Side-chain swaps in a minibinder against a Streptomyces phosphotransferase

The surface that the binder covers on this Streptomyces phosphotransferase consists of one face of a helix, the loop that follows it, and parts of neighboring strands and loops. Nothing here is measured: the structures are predicted, and every statement about binding is inferred from them.

The target sequence is: MTPDDDKEITALAGTLMRAYGLEPAEVTQIHGGTSTDNYRVTTHDGGVPWFAKVYRDVAQLPRERAAVELAEYARHGAVPVPAVRRTVDGDLVEAGGRLSMSLWEYIPDVHTAEGPMTNDRWRPGG

The starting binder, 66 residues long, is: SLDVLIVRNKDGTLSFFVYADDDEDEDDASSIIADYRLAKAQEDKLIKVLKERGIPDSQIRVVDDD

Structure prediction before any mutation:
């Protein structure tokens, strides 16, 4: 664990409290993708864990927001993708604070942070 | 614009990825909705929903994990 990871985890905890109204208990980084930092988050109330995606490049936020909107559209069309938790203000993506992020239901039986996303044979050739 | 990759896994599930077409790096996987595995029978429904959302056929790829 590096000092930069500690700073991001501290900022993530603060953002979860401020923007999502959550009380994080344990935050564990999940390996995967290189354009986001991904975390599993548990809360003190013992509820279902959350999957936090922290966006490294704010210039890509419009595309990231579009991807989150596509997921929610698919979920409302009865495709069983993880639900996105909205911020306390009702937004799908938190932006404008210390971190830009989205927060997702963590599905332990099908969690694949190391699975298809890290497998080079799934790259479409570019 | 968004590109979608659907992978048919050997275990009978689908993996669902979203990425940007101007960024050729597969690490766009960070834009992914789908670390999430779906039953393979959901493939046609997923594609229908994507098209209703405005993703054209040319931006949806389906591949087998073989």
């Amino acid at each position: 664990m590096t000092p930069d990871d500690d700073k991001e985890i501290t900022a993530l905890a603060g953002t979860l409290m401020r923007a999502y109204g959550l009380e994080p208990a344990e935050v564990t980084q999940i390996h995967g993708g290189t354009s986001t930092d991904n975390y599993r988050v548990t809360t003190h109330d013992g509820g279902v864990p959350w999957f936090a995606k922290v966006y490294r490049d704010v210039a890509q936020l419009p595309r990231e927001r579009a991807a989150v909107e596509l997921a929610e559209y698919a979920r409302h069309g009865a495709v069983p993708v993880p639900a996105v938790r909205r911020t306390v203000d009702g937004d799908l993506v938190e932006a404008g604070g210390r971190l830009s992020m989205s927060l997702w239901e963590y599905i332990p039986d099908v969690h694949t942070a190391e699975g298809p996303m890290t497998n080079d044979r799934w790259r479409p050739g570019g | 614009s968004l590109d979608v990759l659907i992978v048919r896994n050997k275990d009978g599930t689908l993996s669902f990825f979203v990425y940007a077409d101007d960024d050729e790096d597969e690490d766009d996987a960070s834009s992914i909705i789908a670390d999430y595995r779906l039953a393979k029978a959901q493939e046609d429904k997923l594609i229908k929903v994507l098209k209703e959302r405005g993703i054209p056929d040319s931006q949806i790829r389906v591949v087998d994990d073989d």

Each candidate makes one or more swaps in the best design so far and is compared with it. That is initially the starting binder, which the model cannot place reliably on the target.

The first candidate carries p.Val49Trp in the binder's helix, where the valine has no dependable contacts. The predicted effect is negative. Placement remains uncertain with the bulky tryptophan, so contacts offer no explanation.

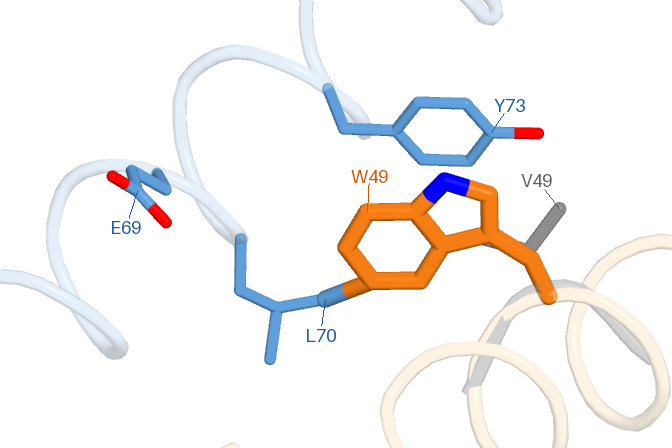
The swap p.Val49Trp, with the old side chain in gray, the new one in orange, and target Glu69, Leu70 and Tyr73 in blue. In every panel, a dashed line is a polar contact in that particular model; a bond that most other predictions lack is treated as absent in the text.

In the same helix, p.Arg53Glu reverses the charge of a residue whose partners are also undefined. This candidate is less likely to bind, by the model. It too lacks a reliable pose, leaving the cause open.

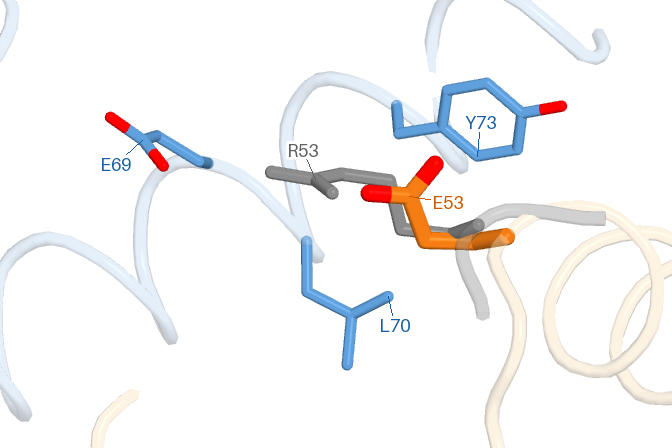
The swap p.Arg53Glu beside target Glu69, Leu70 and Tyr73.

The next candidate combines p.Val18Ile in the binder's second strand with p.Asp35Leu in its third, and neither old residue has assignable contacts. The pair is predicted to boost binding and is carried forward. A credible pose emerges, with Ile18 against target Ala67, Leu70 and Ala71, and Leu35 grazing target Val110, Thr112 and Gly115. Added nonpolar surface plausibly suits this hydrophobic face, although neither swap can be credited alone.

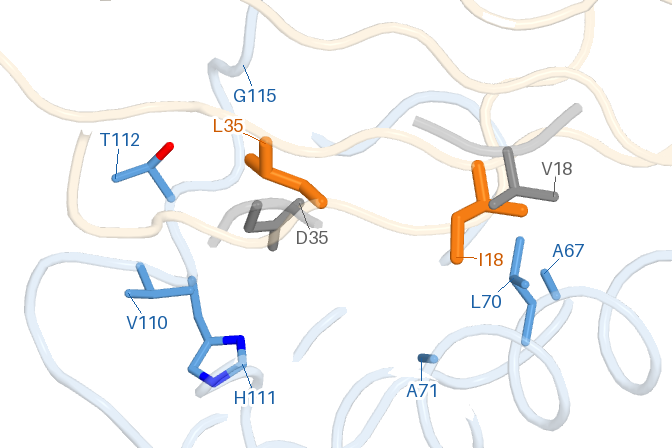
The swaps p.Val18Ile and p.Asp35Leu with target Ala67, Leu70, Ala71, Val110, Thr112 and Gly115.

The swap p.Leu46Ala shortens a helix residue that rests on target Val79. It is predicted to destabilize the complex greatly. The binder no longer has a trustworthy position, suggesting that a methyl group cannot supply the packing that leucine provides.

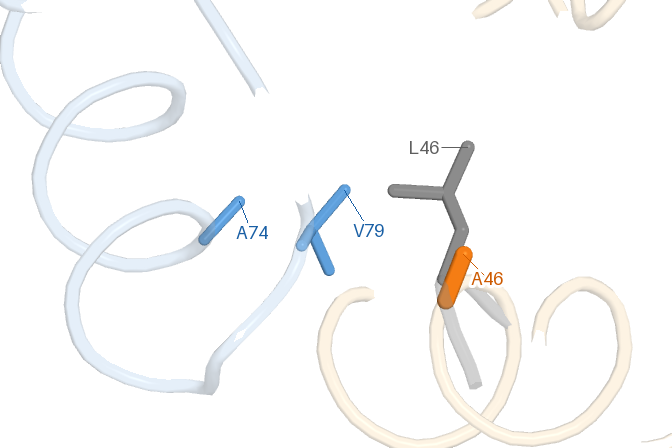
The swap p.Leu46Ala near target Ala74 and Val79.

On the third strand, p.Tyr36Leu replaces a ring lying against target Ala71, Val81 and Pro82. Predicted binding is essentially unchanged, and tyrosine stays. In a shifted pose, the leucine keeps Val81 and Pro82 but loses Ala71, while binder Leu35 settles onto target Val110, perhaps in compensation.

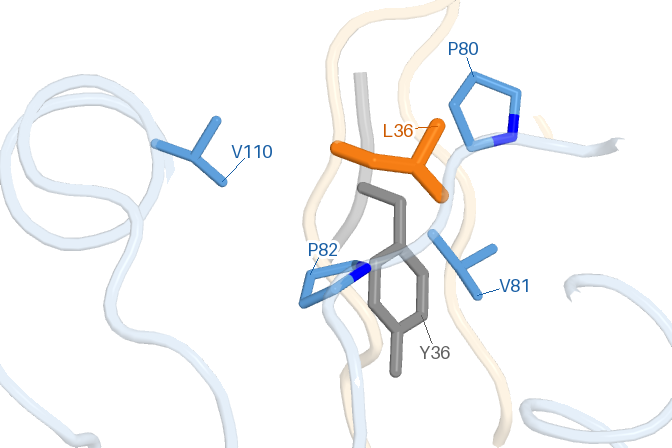
The swap p.Tyr36Leu with target Pro80, Val81, Pro82 and Val110.

With p.Glu52Phe, an aromatic ring replaces a helix glutamate that only brushes target Tyr73. The change is computed to be unfavorable. Phenylalanine engages Tyr73 no better, and the binder moves, separating its Gln42 from target Pro80. The new hydrophobic surface apparently finds little to cover.

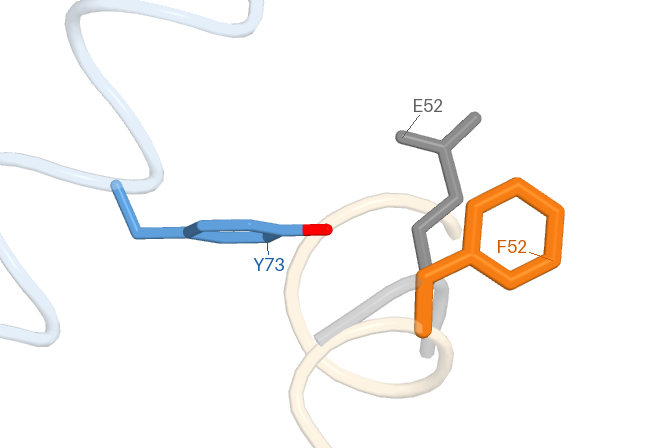
The swap p.Glu52Phe beside target Tyr73.

Near the binder's amino terminus, p.Leu2Ala trims a loop residue that covers target Ala66 and Leu70. This is predicted to diminish binding. Alanine scarcely reaches Leu70, the pose changes, and binder Gln42 leaves target Pro80. Leucine's length probably helps hold this end against the target helix.

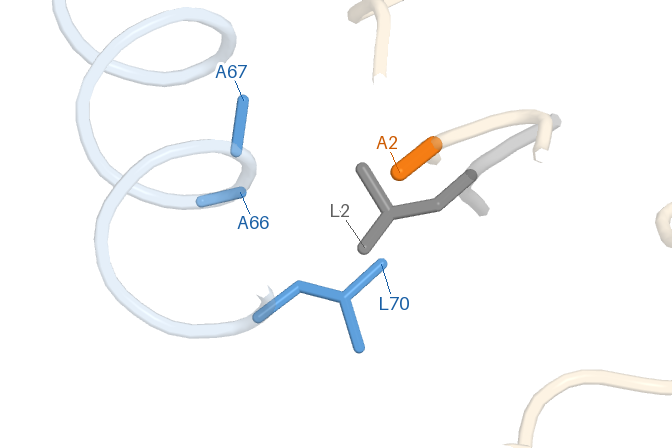
The swap p.Leu2Ala with target Ala66, Ala67 and Leu70.

Another candidate joins p.Asp22Leu to p.Tyr36His. The loop aspartate lies against target Arg63 and forms a salt bridge with it, while the tyrosine meets target Ala71, Val81 and Pro82. The computed effect is neutral, and neither swap is kept. The binder repositions, with Leu22 on target Met117 and Trp122 and His36 on target Pro80. Binder Asp21 takes over the salt bridge, so new contacts may roughly replace the old.

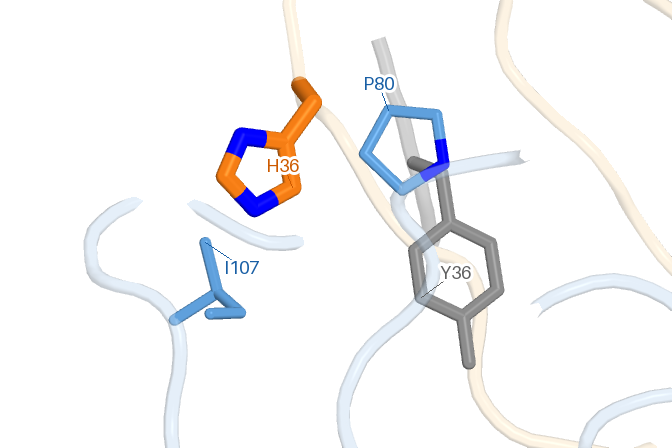
The swap p.Tyr36His with target Pro80 and Ile107.

The swap p.Asp28Asn removes the charge from a loop residue with no persistent target partner. The candidate is about as likely to bind, by the model, and is not retained. Asparagine also finds no partner, and the salt bridge from binder Asp22 to target Arg63 disappears, hinting that this pairing is dispensable.

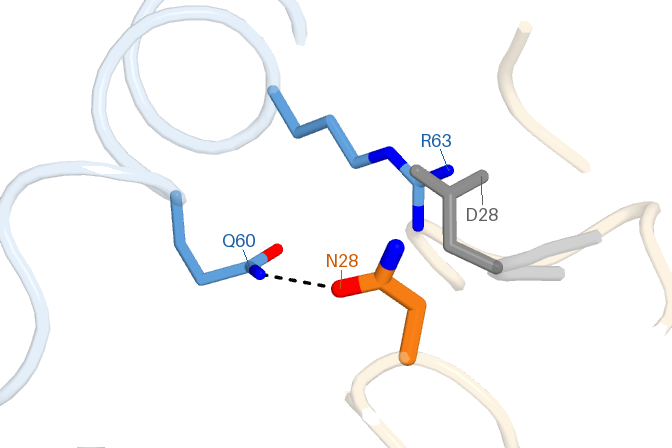
The swap p.Asp28Asn with target Gln60 and Arg63.

Back in the helix, p.Leu46Phe enlarges the residue that sits on target Val79. The predicted effect is negative. The ring reaches target Ala74 as well as Val79, but the binder shifts and its Asp22 loses its packing against target Arg63. The extra bulk seems to fit only by displacing the binder.

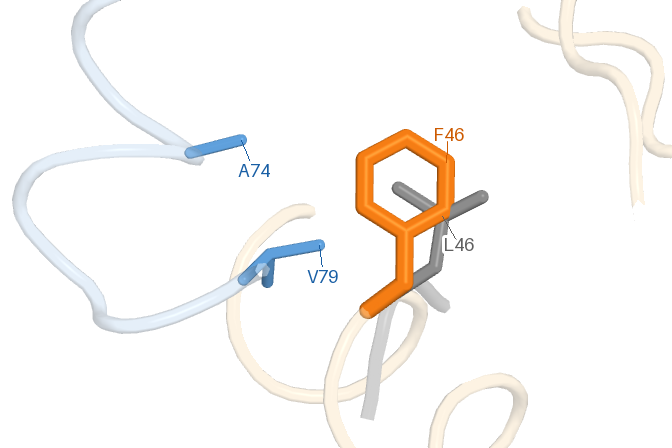
The swap p.Leu46Phe near target Ala74 and Val79.

The swap p.Leu2Tyr puts a polar aromatic group where leucine contacts target Ala66 and Leu70. It is predicted to destabilize the complex. Tyrosine lies on Ala66 and hydrogen-bonds to its backbone but gives up Leu70, and in the altered pose binder Asp22 no longer rests against target Arg63. The hydrogen bond probably does not repay the lost packing.

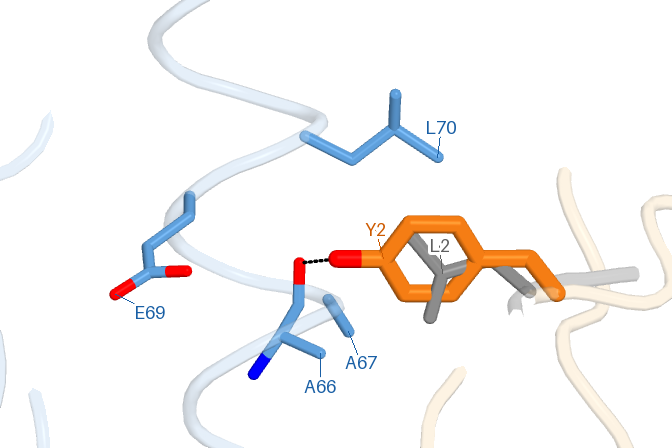
The swap p.Leu2Tyr with target Ala66, Ala67, Glu69 and Leu70.

In p.Arg53Ile, a short branched side chain replaces a helix arginine that now lies along target Leu70 and Tyr73. The result is computed to be strongly unfavorable, and the pose becomes unreliable. Arginine may serve here through its long aliphatic stem and flat charged tip, a combination that neither isoleucine nor the earlier glutamate offers.

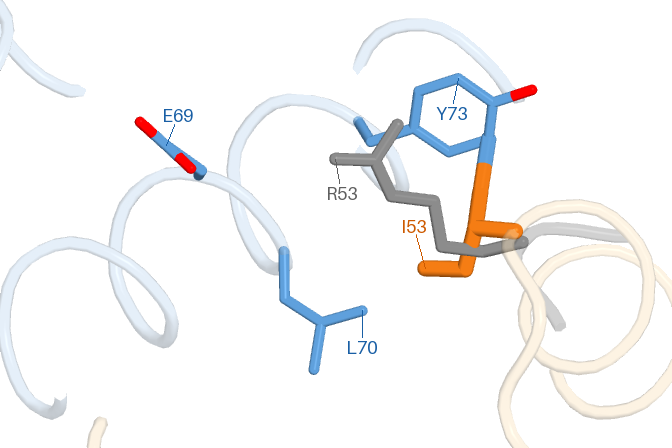
The swap p.Arg53Ile beside target Glu69, Leu70 and Tyr73.

One helical turn away, p.Val49Tyr replaces a valine nestled against target Tyr73 and Ala74. This candidate is far less likely to bind, by the model, and cannot be placed with confidence. Where the two helices meet there may be no room for a large ring, which would agree with the tryptophan result.

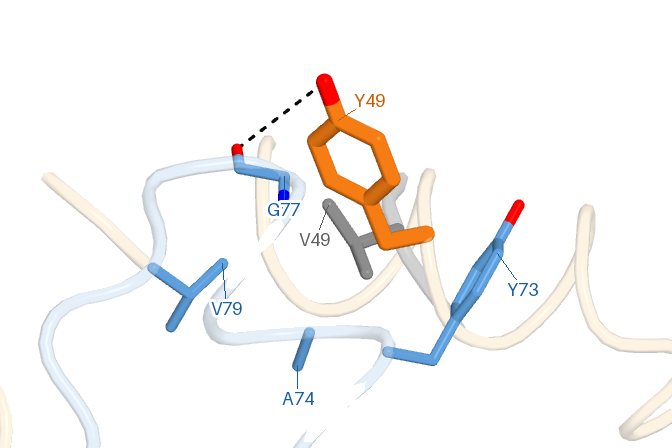
The swap p.Val49Tyr with target Tyr73, Ala74, Gly77 and Val79.

The swap p.Ser30Gln lengthens a loop residue that makes no lasting contact with the target. It is predicted to diminish binding. The model loses confidence in the pose, an outcome that the serine's contacts do not explain.

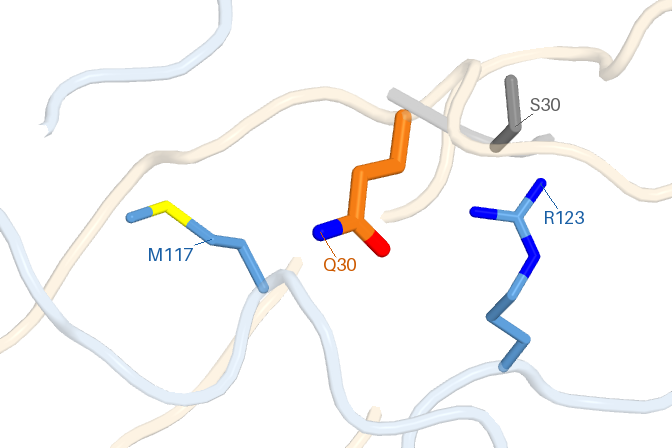
The swap p.Ser30Gln with target Met117 and Arg123.

With p.Tyr36Phe, the strand residue touching target Ala71, Val81 and Pro82 loses its hydroxyl. The swap is predicted to stabilize the complex greatly and joins the best design so far. The ring keeps those partners and adds target Trp104 as the pose adjusts, although binder Asp22 loses its packing on target Arg63. Since leucine brings no predicted gain here, the pocket probably prefers a full aromatic ring with no polar group to bury.

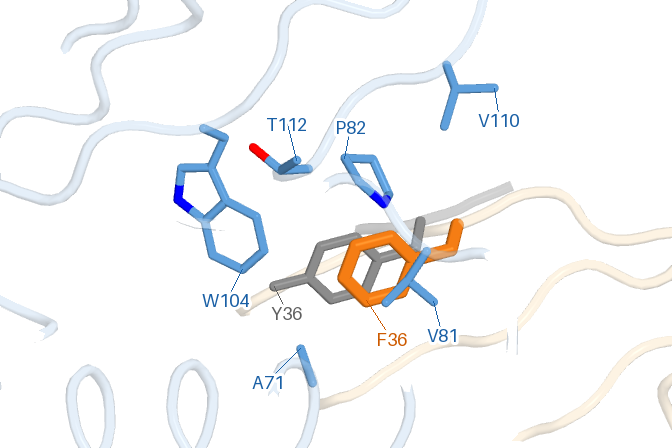
The swap p.Tyr36Phe among target Ala71, Val81, Pro82 and Trp104.

On the fourth strand, p.Arg61Val replaces an arginine that just skims target Gly125. Predicted binding hardly changes, and arginine remains. Valine makes no sustained contact, consistent with a position at the margin of the interface.

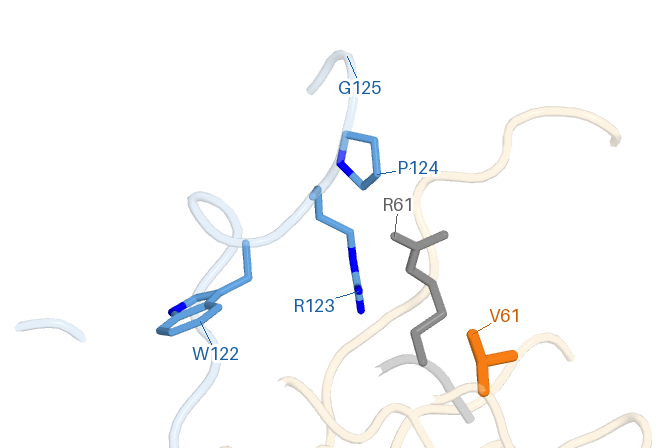
The swap p.Arg61Val near target Trp122, Arg123, Pro124 and Gly125.

Two loop swaps come together in p.Leu2Asp and p.Ala20Tyr, where the leucine covers target Ala66 and Leu70 and the alanine touches target Arg63. The predicted effect is strongly negative. Asp2 loses hold of the target, while Tyr20 stays on Arg63. The binder shifts and its Asp65 gains a salt bridge to target Arg121, but its Phe16 and Ile33 part from target Val81 and Arg63, respectively. A charge facing a nonpolar patch is a plausible cause, though the tyrosine's share cannot be separated.

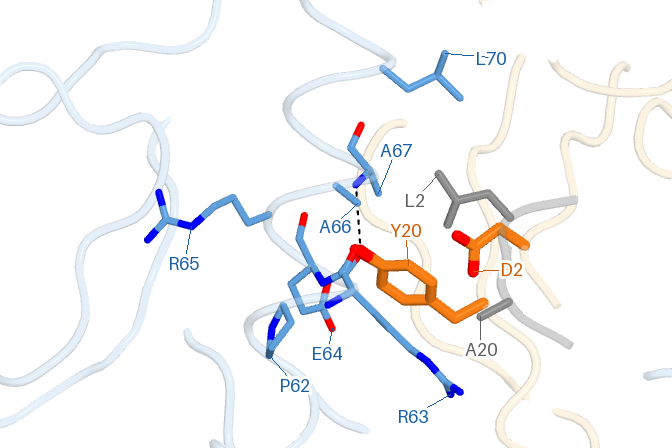
The swaps p.Leu2Asp and p.Ala20Tyr with target Arg63, Ala66, Ala67 and Leu70.

The swap p.Ile33Leu alters a third-strand residue that makes a backbone hydrogen bond to target Lys53 and lies against target Arg63, Glu64 and Ala67. It is computed to be favorable and is carried forward. Leucine keeps the same partners, so the contacts do not account for the gain, though moving the branch away from the backbone may ease the fit.

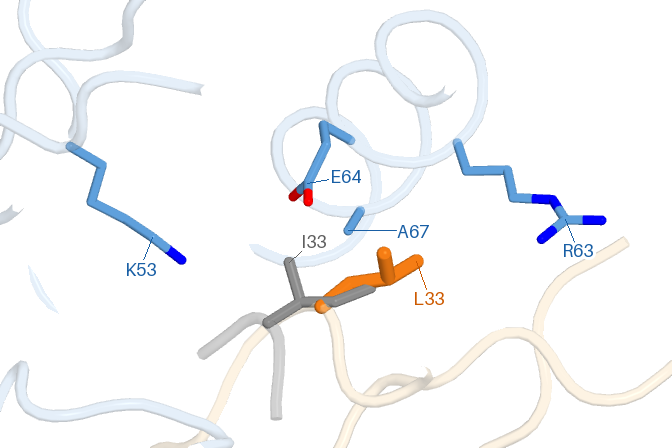
The swap p.Ile33Leu among target Lys53, Arg63, Glu64 and Ala67.

In p.Leu46Met, a flexible, unbranched chain replaces the helix leucine on target Val79. This is predicted to diminish binding sharply. Methionine touches target Ala74 and Val79, but binder Phe16 loses target Val81. Taken with alanine and phenylalanine, the result suggests that leucine's shape matters more than additional reach.

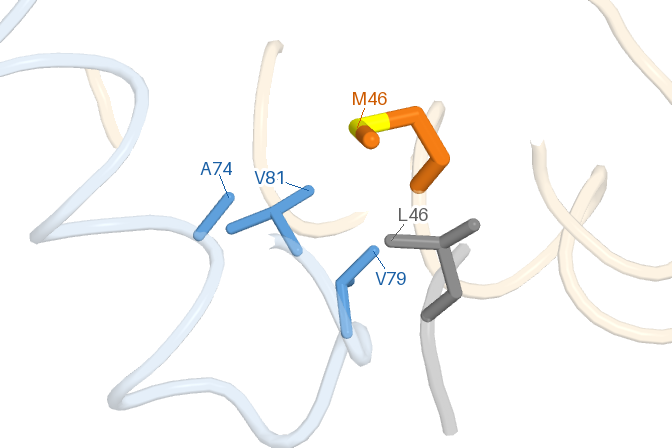
The swap p.Leu46Met near target Ala74 and Val79.

The best design overall carries p.Val18Ile, p.Ile33Leu, p.Asp35Leu and p.Tyr36Phe. It has a confidently predicted interface and is far more likely to bind than the starting binder, by the model.

Its sequence is: SLDVLIVRNKDGTLSFFIYADDDEDEDDASSILALFRLAKAQEDKLIKVLKERGIPDSQIRVVDDD

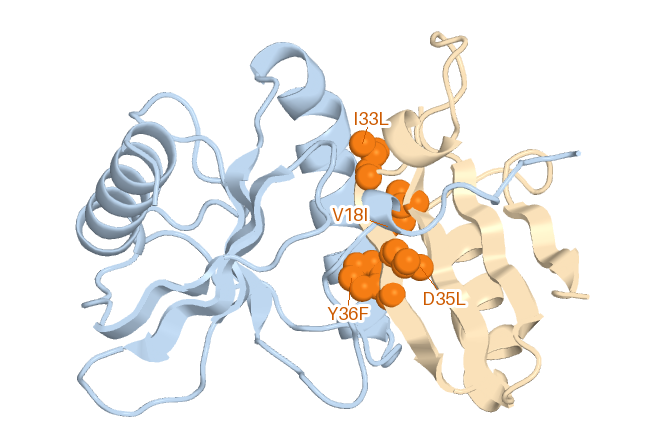
The whole final complex, with the target in pale blue, the binder in pale orange, and side chains that differ from the start as orange spheres.

The predictions favor a binder that meets this target with closely fitted nonpolar side chains. On the binder's strands, that means phenylalanine at 36 for the pocket of target Ala71, Val81, Pro82 and Trp104, with Phe16 also on Val81, and leucine at 33 against target Arg63, Glu64 and Ala67. Binder Ile18 covers target Ala67 and Leu70, although its benefit is seen only together with Leu35, which makes no firm contact in the final complex.

Along the binder's helix, the model prefers leucine at 46 on target Val79, a compact valine at 49 against target Tyr73, Ala74 and Gly77, and a long arginine at 53 across target Leu70 and Tyr73. Leucine at binder position 2 covers target Ala66 and Leu70. Binder Asp22 and Asp23 form salt bridges with target Arg63, though the one from Asp22 appears expendable. The predictions argue against large rings at binder positions 49 and 52, shorter side chains at 53, small or polar residues at 2, and changes of size or shape at 46, even when these add a local contact.